# Side-chain swaps in a minibinder against FMN dependent NADH:quinone oxidoreductase

The target, a gammaproteobacterial FMN dependent NADH:quinone oxidoreductase (possibly one domain of it): MSKVLVLKSSILAGYSQSNQLSDYFVEQWREKHSADEITVRDLAANPIPVLDGELVGALRPSDAPLTPRQQEALALSDELITELKAHDVIVIAAPMYNFNISTQLKNYFDLVARAGVTFRYTEKGPEGLVTGNAMWSIGVKPSLSPAAVGSIKMAQRIW

The starting 64-residue binder: SHFERQLVMRIIDFIKLLGEEVEEIEVSTNEEKAEIEKEIKGNVLITKIKTKKGKEFIILLDLN

Structure prediction before any mutation:
Amino acid sequence: MSKVLVLKSSILAGYSQSNQLSDYFVEQWREKHSADEITVRDLAANPIPVLDGELVGALRPSDAPLTPRQQEALALSDELITELKAHDVIVIAAPMYNFNISTQLKNYFDLVARAGVTFRYTEKGPEGLVTGNAMWSIGVKPSLSPAAVGSIKMAQRIW
Amino acid sequence: SHFERQLVMRIIDFIKLLGEEVEEIEVSTNEEKAEIEKEIKGNVLITKIKTKKGKEFIILLDLN
């Protein structure tokens, strides 16, 4: 049994081909993996706020009291991170509009990618935070196996 | 196309930022993976990313 999170991110909710695709994918997944638990998060129906200057302040350490809007965004960020970590398979249905990912999906990524929570900056760039404060070795870093590097290069050639 | 590749790479960069160690990436279209992906309607770019710890990300990019 796997836990599957499906992120629907169409800016044209209801009639988007991306929503039809994700719904069809979920239908096929249920038929082939009937024991799996599927959670659907519709980012168009339940929009995530834009990470503006006020909300960025909520995600950083501060002595100032948080506004109600900041408090809600912080709680949402925590919820999204918990949800993401709890699932084994993450399905991202991304519409091909305006040569970029949808605004809703971008807002999701911005709220989940938090310095000190999901990653930290290092001299070598950002580094993911795999475990809480119980680290076995300082500087544990994500790495790519030679097989994974080879697969990435082959995928890039297909494009 | 160039733009489609850029979109997928942005999502892959996000996955790496979460500290997930990518083990394998498979990119296909529903035409190239005929048996399974033909059940998915339309012209779709499918990117499957498996991490060392067994987490899987599936990106469904609608090319229409």

The binder's third strand pairs with the target's backbone between Asp88 and Met96. Its first helix lies against target Met96, Ile101 and Phe109, while its second meets a target helix bearing Leu21 and Tyr24. All structures and outcomes here are computed, not measured. Each variant is compared with its parent, the best design so far.

## M9Q

With M9Q, the modelled interaction gets weaker. Met9, in the binder's first helix, only grazes target Gln156, which hardly explains the loss. The variant cannot be placed reliably, so glutamine's contacts are unknown.

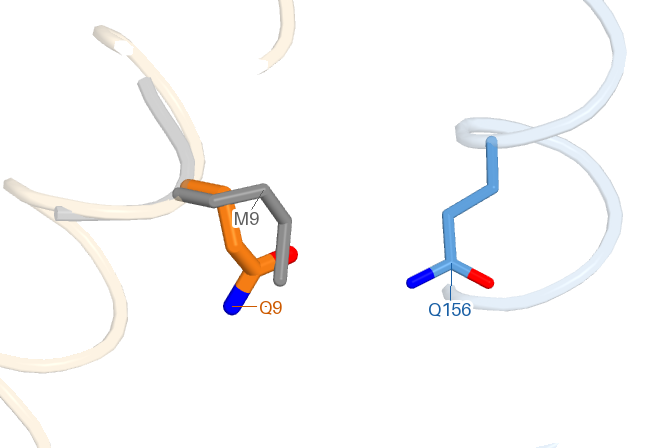
M9Q overlaid on the parent's pose near Gln156, with the old side chain gray, the new one orange and target residues blue. Dashes in these pictures mark polar contacts in a single prediction; the description keeps to bonds found in a majority of the models.

## G19V

G19V leaves predicted affinity about the same. The loop glycine has no stable partner, and valine merely brushes target Gly128, Leu129 and Val130. The binder shifts, trading some contacts for others, and the parent stays.

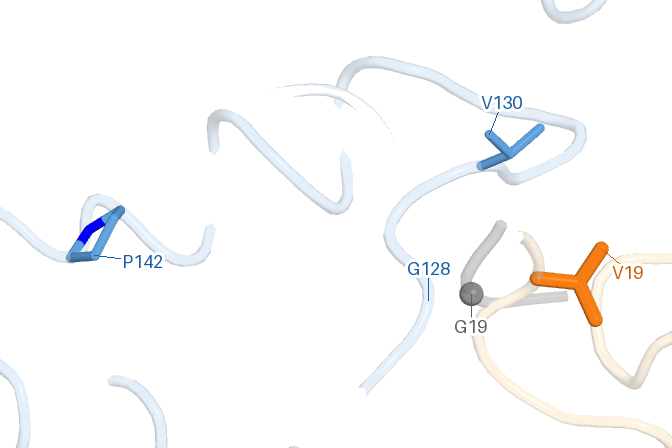
G19V beside target Gly128, Val130 and Pro142.

## G19R and I40L

Together, G19R and I40L make little difference to predicted binding, and neither is kept. The loop's new arginine sits near the like charge of target Arg120. In the second helix, leucine retains isoleucine's contact with target Leu21 but loses Tyr24.

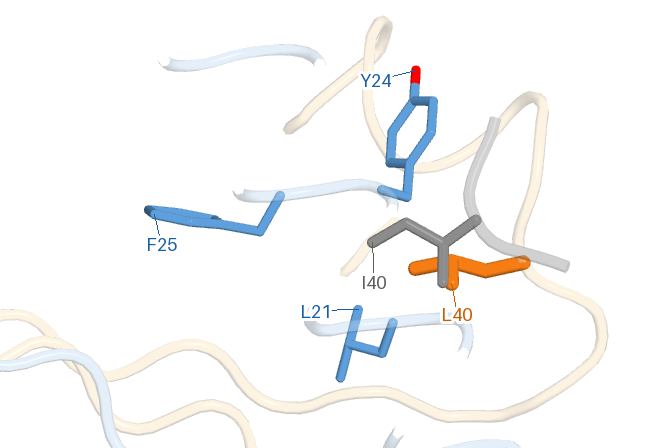
I40L with target Leu21, Tyr24 and Phe25.

## R10Q and L18I

Predicted affinity is higher with R10Q and L18I, and both first-helix swaps carry forward. Glutamine preserves arginine's hydrogen bond to target Asn100 and adds packing against Ile101. Isoleucine only skims target Leu84 and Thr118, where leucine rested more firmly, and the shifted binder loses backbone bonds to Ala94 and Met96. A neutral residue may suit the hydrophobic Ile101 better, but neither swap can be credited alone.

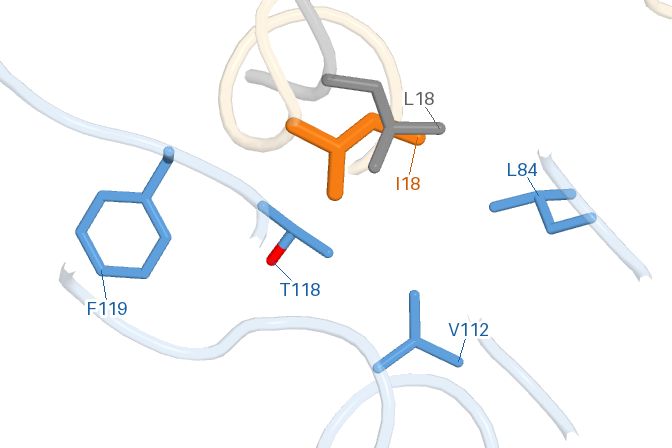
L18I among target Leu84, Val112, Thr118 and Phe119.

## L7I and V22I

L7I with V22I strengthens the modelled interaction, giving a new parent. In the first helix, Ile7 meets the same target residues as leucine did: Met96, Asn100 and Ile101. Binder loop position 22 has no lasting contact either way, so the contacts leave this gain unexplained.

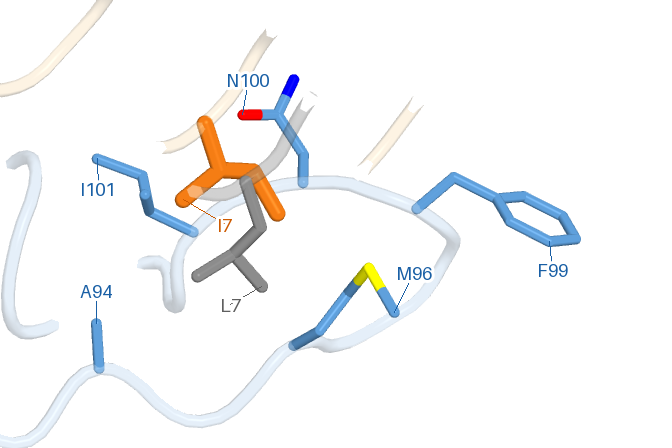
L7I with target Met96, Asn100 and Ile101.

## I25Y

By the model, the I25Y variant is less likely to bind. Isoleucine in the first strand lightly touches target Trp159, whereas tyrosine lies against Met154. Perhaps that contact does not repay losing a beta-branched residue, a type well suited to strands.

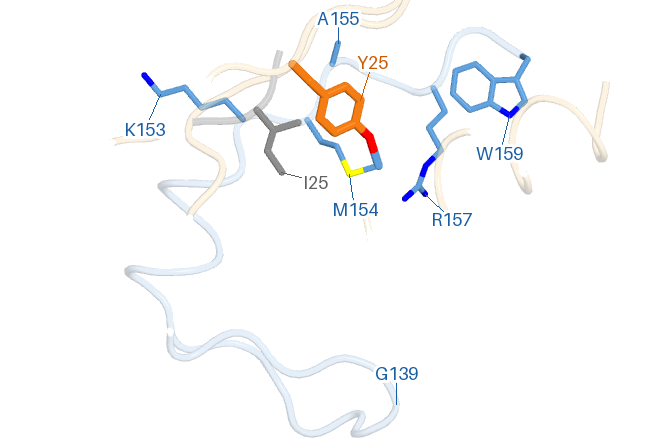
I25Y near target Met154 and Trp159.

## K55Q

K55Q makes predicted affinity far lower. Lys55, in the binder's third strand, hydrogen-bonds to the backbone of target Leu84 and His87. Glutamine keeps those bonds and even adds contact with target Asp88 and Ile90 as the pose moves. The likely missing ingredient is positive charge, which would suit the carbonyls at a helix end and the nearby Asp88.

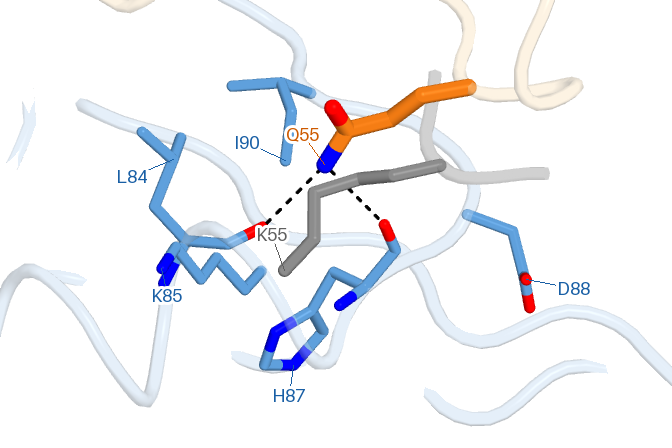
K55Q beside target Leu84, His87, Asp88 and Ile90.

## M9W and K55E

The modelled interaction gets much weaker with M9W and K55E. Tryptophan engages target Ile158 and Trp159, where methionine only brushed the latter. Glutamate loses lysine's backbone bonds and brings a negative charge near target Asp88. This fits the charge explanation for K55Q, although the tryptophan and a shifted pose may contribute.

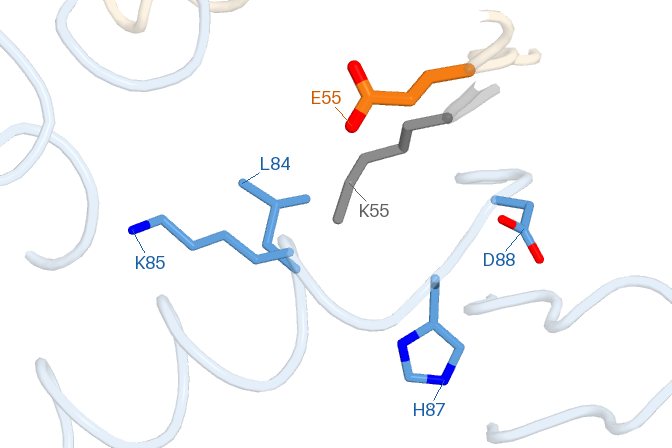
K55E with target Leu84, Lys85, His87 and Asp88.

## N43I and F57P

Combining N43I and F57P leaves the design far less likely to bind, by the model. The previously free loop position 43 now grazes target Lys141. Position 57 leaves target Ile90 for Met135, and binder Lys55 loses its hydrogen bonds. Proline lacks an amide hydrogen and restricts the backbone, so it plausibly distorts the pairing strand.

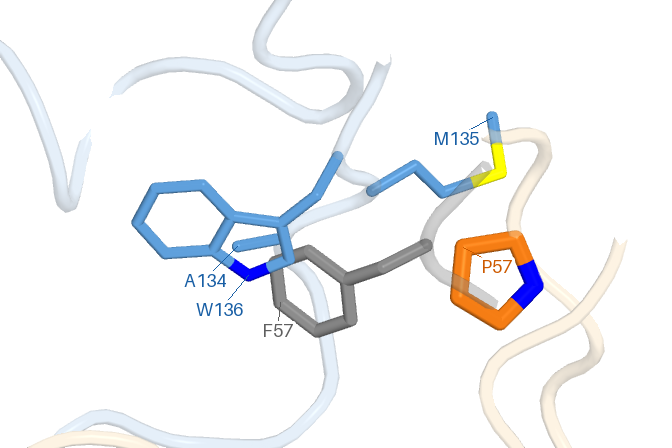
F57P near target Ala134, Met135 and Trp136, with the parent overlaid on the new pose.

## E35D and E56L

Predicted affinity holds roughly level with E35D and E56L, so the parent stays. In the second helix, aspartate forms a salt bridge to target Lys32 that glutamate lacked, while packing on target Ile92 and Trp159 is lost elsewhere. Binder Leu56 keeps the backbone bonds to target Asp88 and Ile90, suggesting that this position works mainly through its main chain.

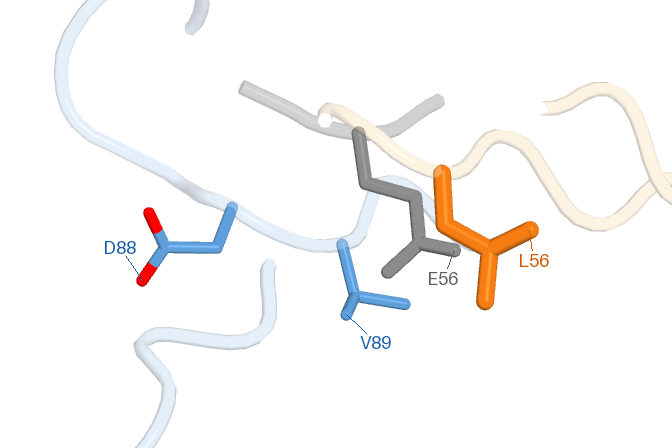
E56L alongside target Asp88 and Val89.

## E35K

E35K raises predicted affinity and joins the parent. Glutamate had no steady partner, and lysine just reaches target Tyr24. So light a touch explains little, though reversing the charge may improve the local electrostatics.

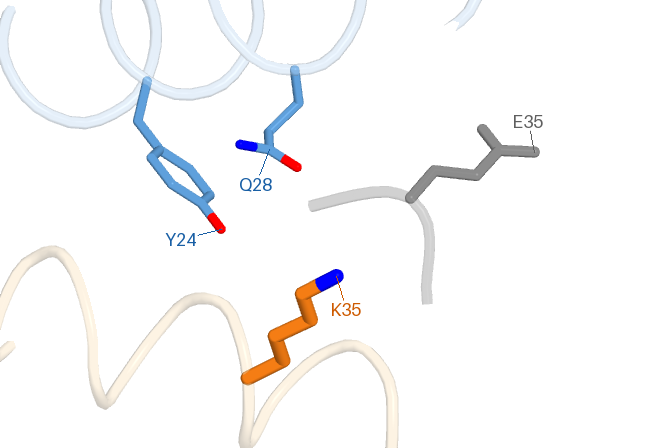
E35K near target Tyr24 and Gln28, with the parent superposed on the new pose.

## G42M

The modelled interaction gets stronger with G42M, which is also kept. The loop glycine scarcely reached target Gln17, but methionine lies across Gln17, Gln20 and Leu21. Its long, flexible side chain probably covers helix surface that glycine left open. Binder Glu39 also gains a hydrogen bond to target Tyr24, and binder Phe3 picks up target Met96.

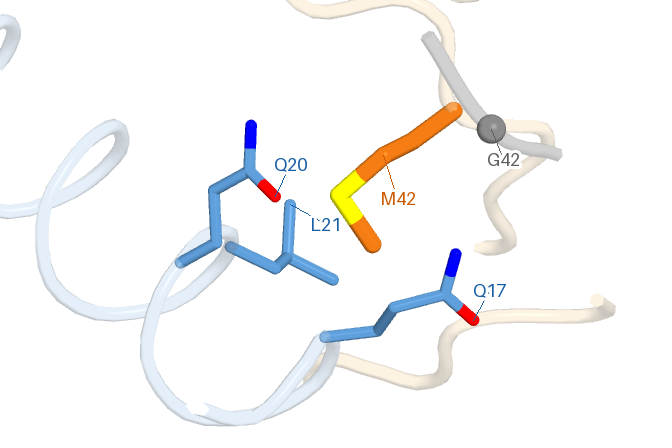
G42M with target Gln17, Gln20 and Leu21.

## I40Y

I40Y sharply lowers predicted affinity. Isoleucine sits against target Leu21 and Tyr24, with a backbone hydrogen bond to Gln20. Tyrosine retains only Tyr24, and the binder shifts, breaking its Glu39 hydrogen bond. Since leucine kept the Leu21 contact and was tolerated in an earlier pair, the aromatic ring is probably too bulky here.

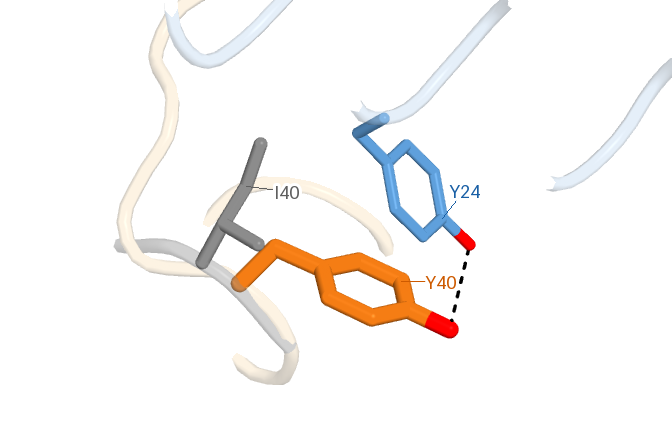
I40Y beside target Tyr24, with the parent overlaid on the new pose.

## G19E and E20D

With G19E and E20D, binding is less likely, by the model. These loop positions go from glancing contacts to packing on target Val130 and Thr131, respectively. Meanwhile, binder Phe3 loses target Met96 and binder Asp62 loses target Gln17. Those losses may outweigh the gains, but the swaps' effects cannot be separated.

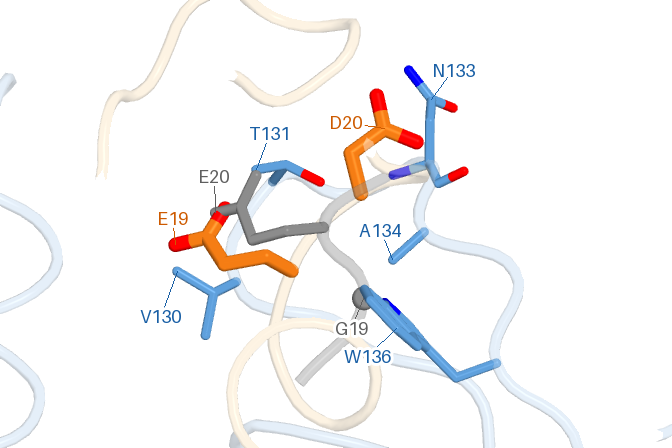
G19E and E20D near target Val130 and Thr131, with the parent superposed on the new pose.

## E39D

E39D weakens the modelled interaction. Glutamate in the second helix both leans on target Tyr24 and hydrogen-bonds to it, while aspartate makes no consistent contact. The charge is unchanged, so reach appears to matter: aspartate is one methylene shorter.

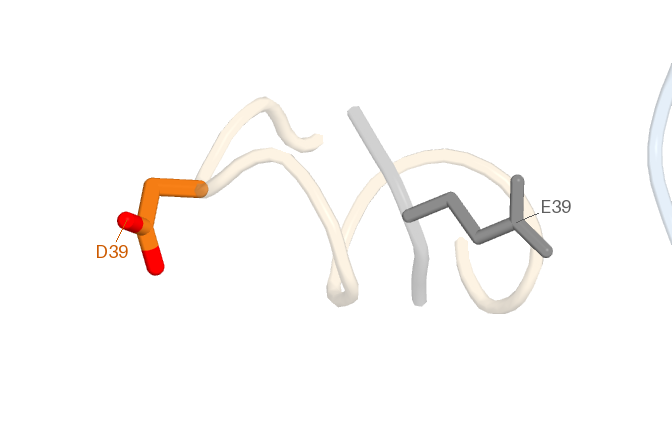
E39D with the parent overlaid on the new pose and no target residue near enough to draw.

## Q10I

Q10I leaves predicted affinity essentially unchanged and is not adopted. Both side chains rest against target Ile101, suggesting that either a neutral polar or an aliphatic residue can supply this contact.

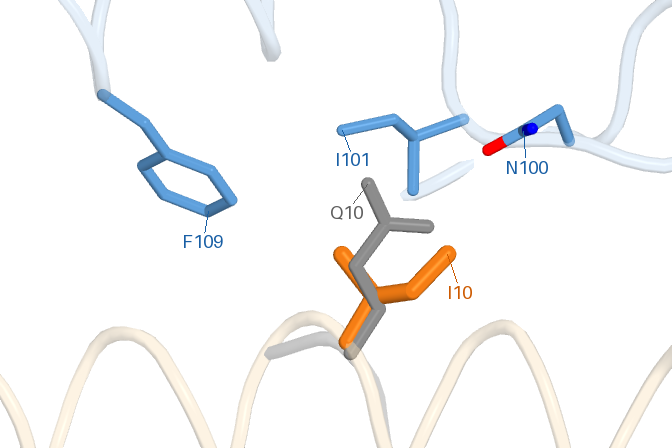
Q10I near target Asn100, Ile101 and Phe109, with the parent superposed on the new pose.

## What the predictions favor

The best design carries L7I, R10Q, L18I, V22I, E35K and G42M: SHFERQIVMQIIDFIKLIGEEIEEIEVSTNEEKAKIEKEIKMNVLITKIKTKKGKEFIILLDLN

Its predicted affinity is far higher than the starting design's, and its interface is modelled with confidence.

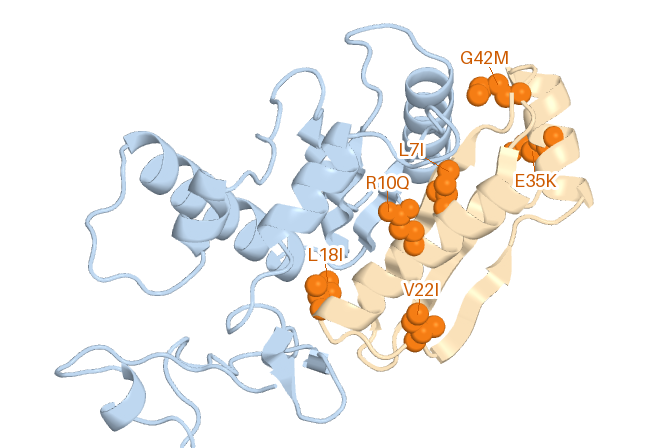
The whole final complex, with the target pale blue, the binder pale orange and side chains that differ from the start as orange spheres.

The predictions favor a regular binder strand paired with target Asp88 through Ala94. Hydrophobic Phe57, Ile58 and Leu60 on that strand cover target Ile90, Val91 and Phe25, while binder Lys55 offers a positive charge to the backbone of target Leu84 and His87.

On one side, the binder's first helix supplies aromatic and aliphatic groups at positions 3, 7, 11 and 14 for the surface around target Met96, Ile101 and Phe109, with an uncharged residue serving at 10. On the other, the target helix from Gln17 to Gln28 favors a compact aliphatic residue at binder position 40, methionine at 42, glutamate's reach at 39 and lysine at 35, which hydrogen-bonds to target Gln28 in the final model.

The predictions argue against removing the charge at binder position 55, putting tyrosine at 25 or 40, shortening 39, using glutamine at 9 and, probably, placing proline in the pairing strand. Extra contacts around position 19 bring no predicted benefit in the variants tried.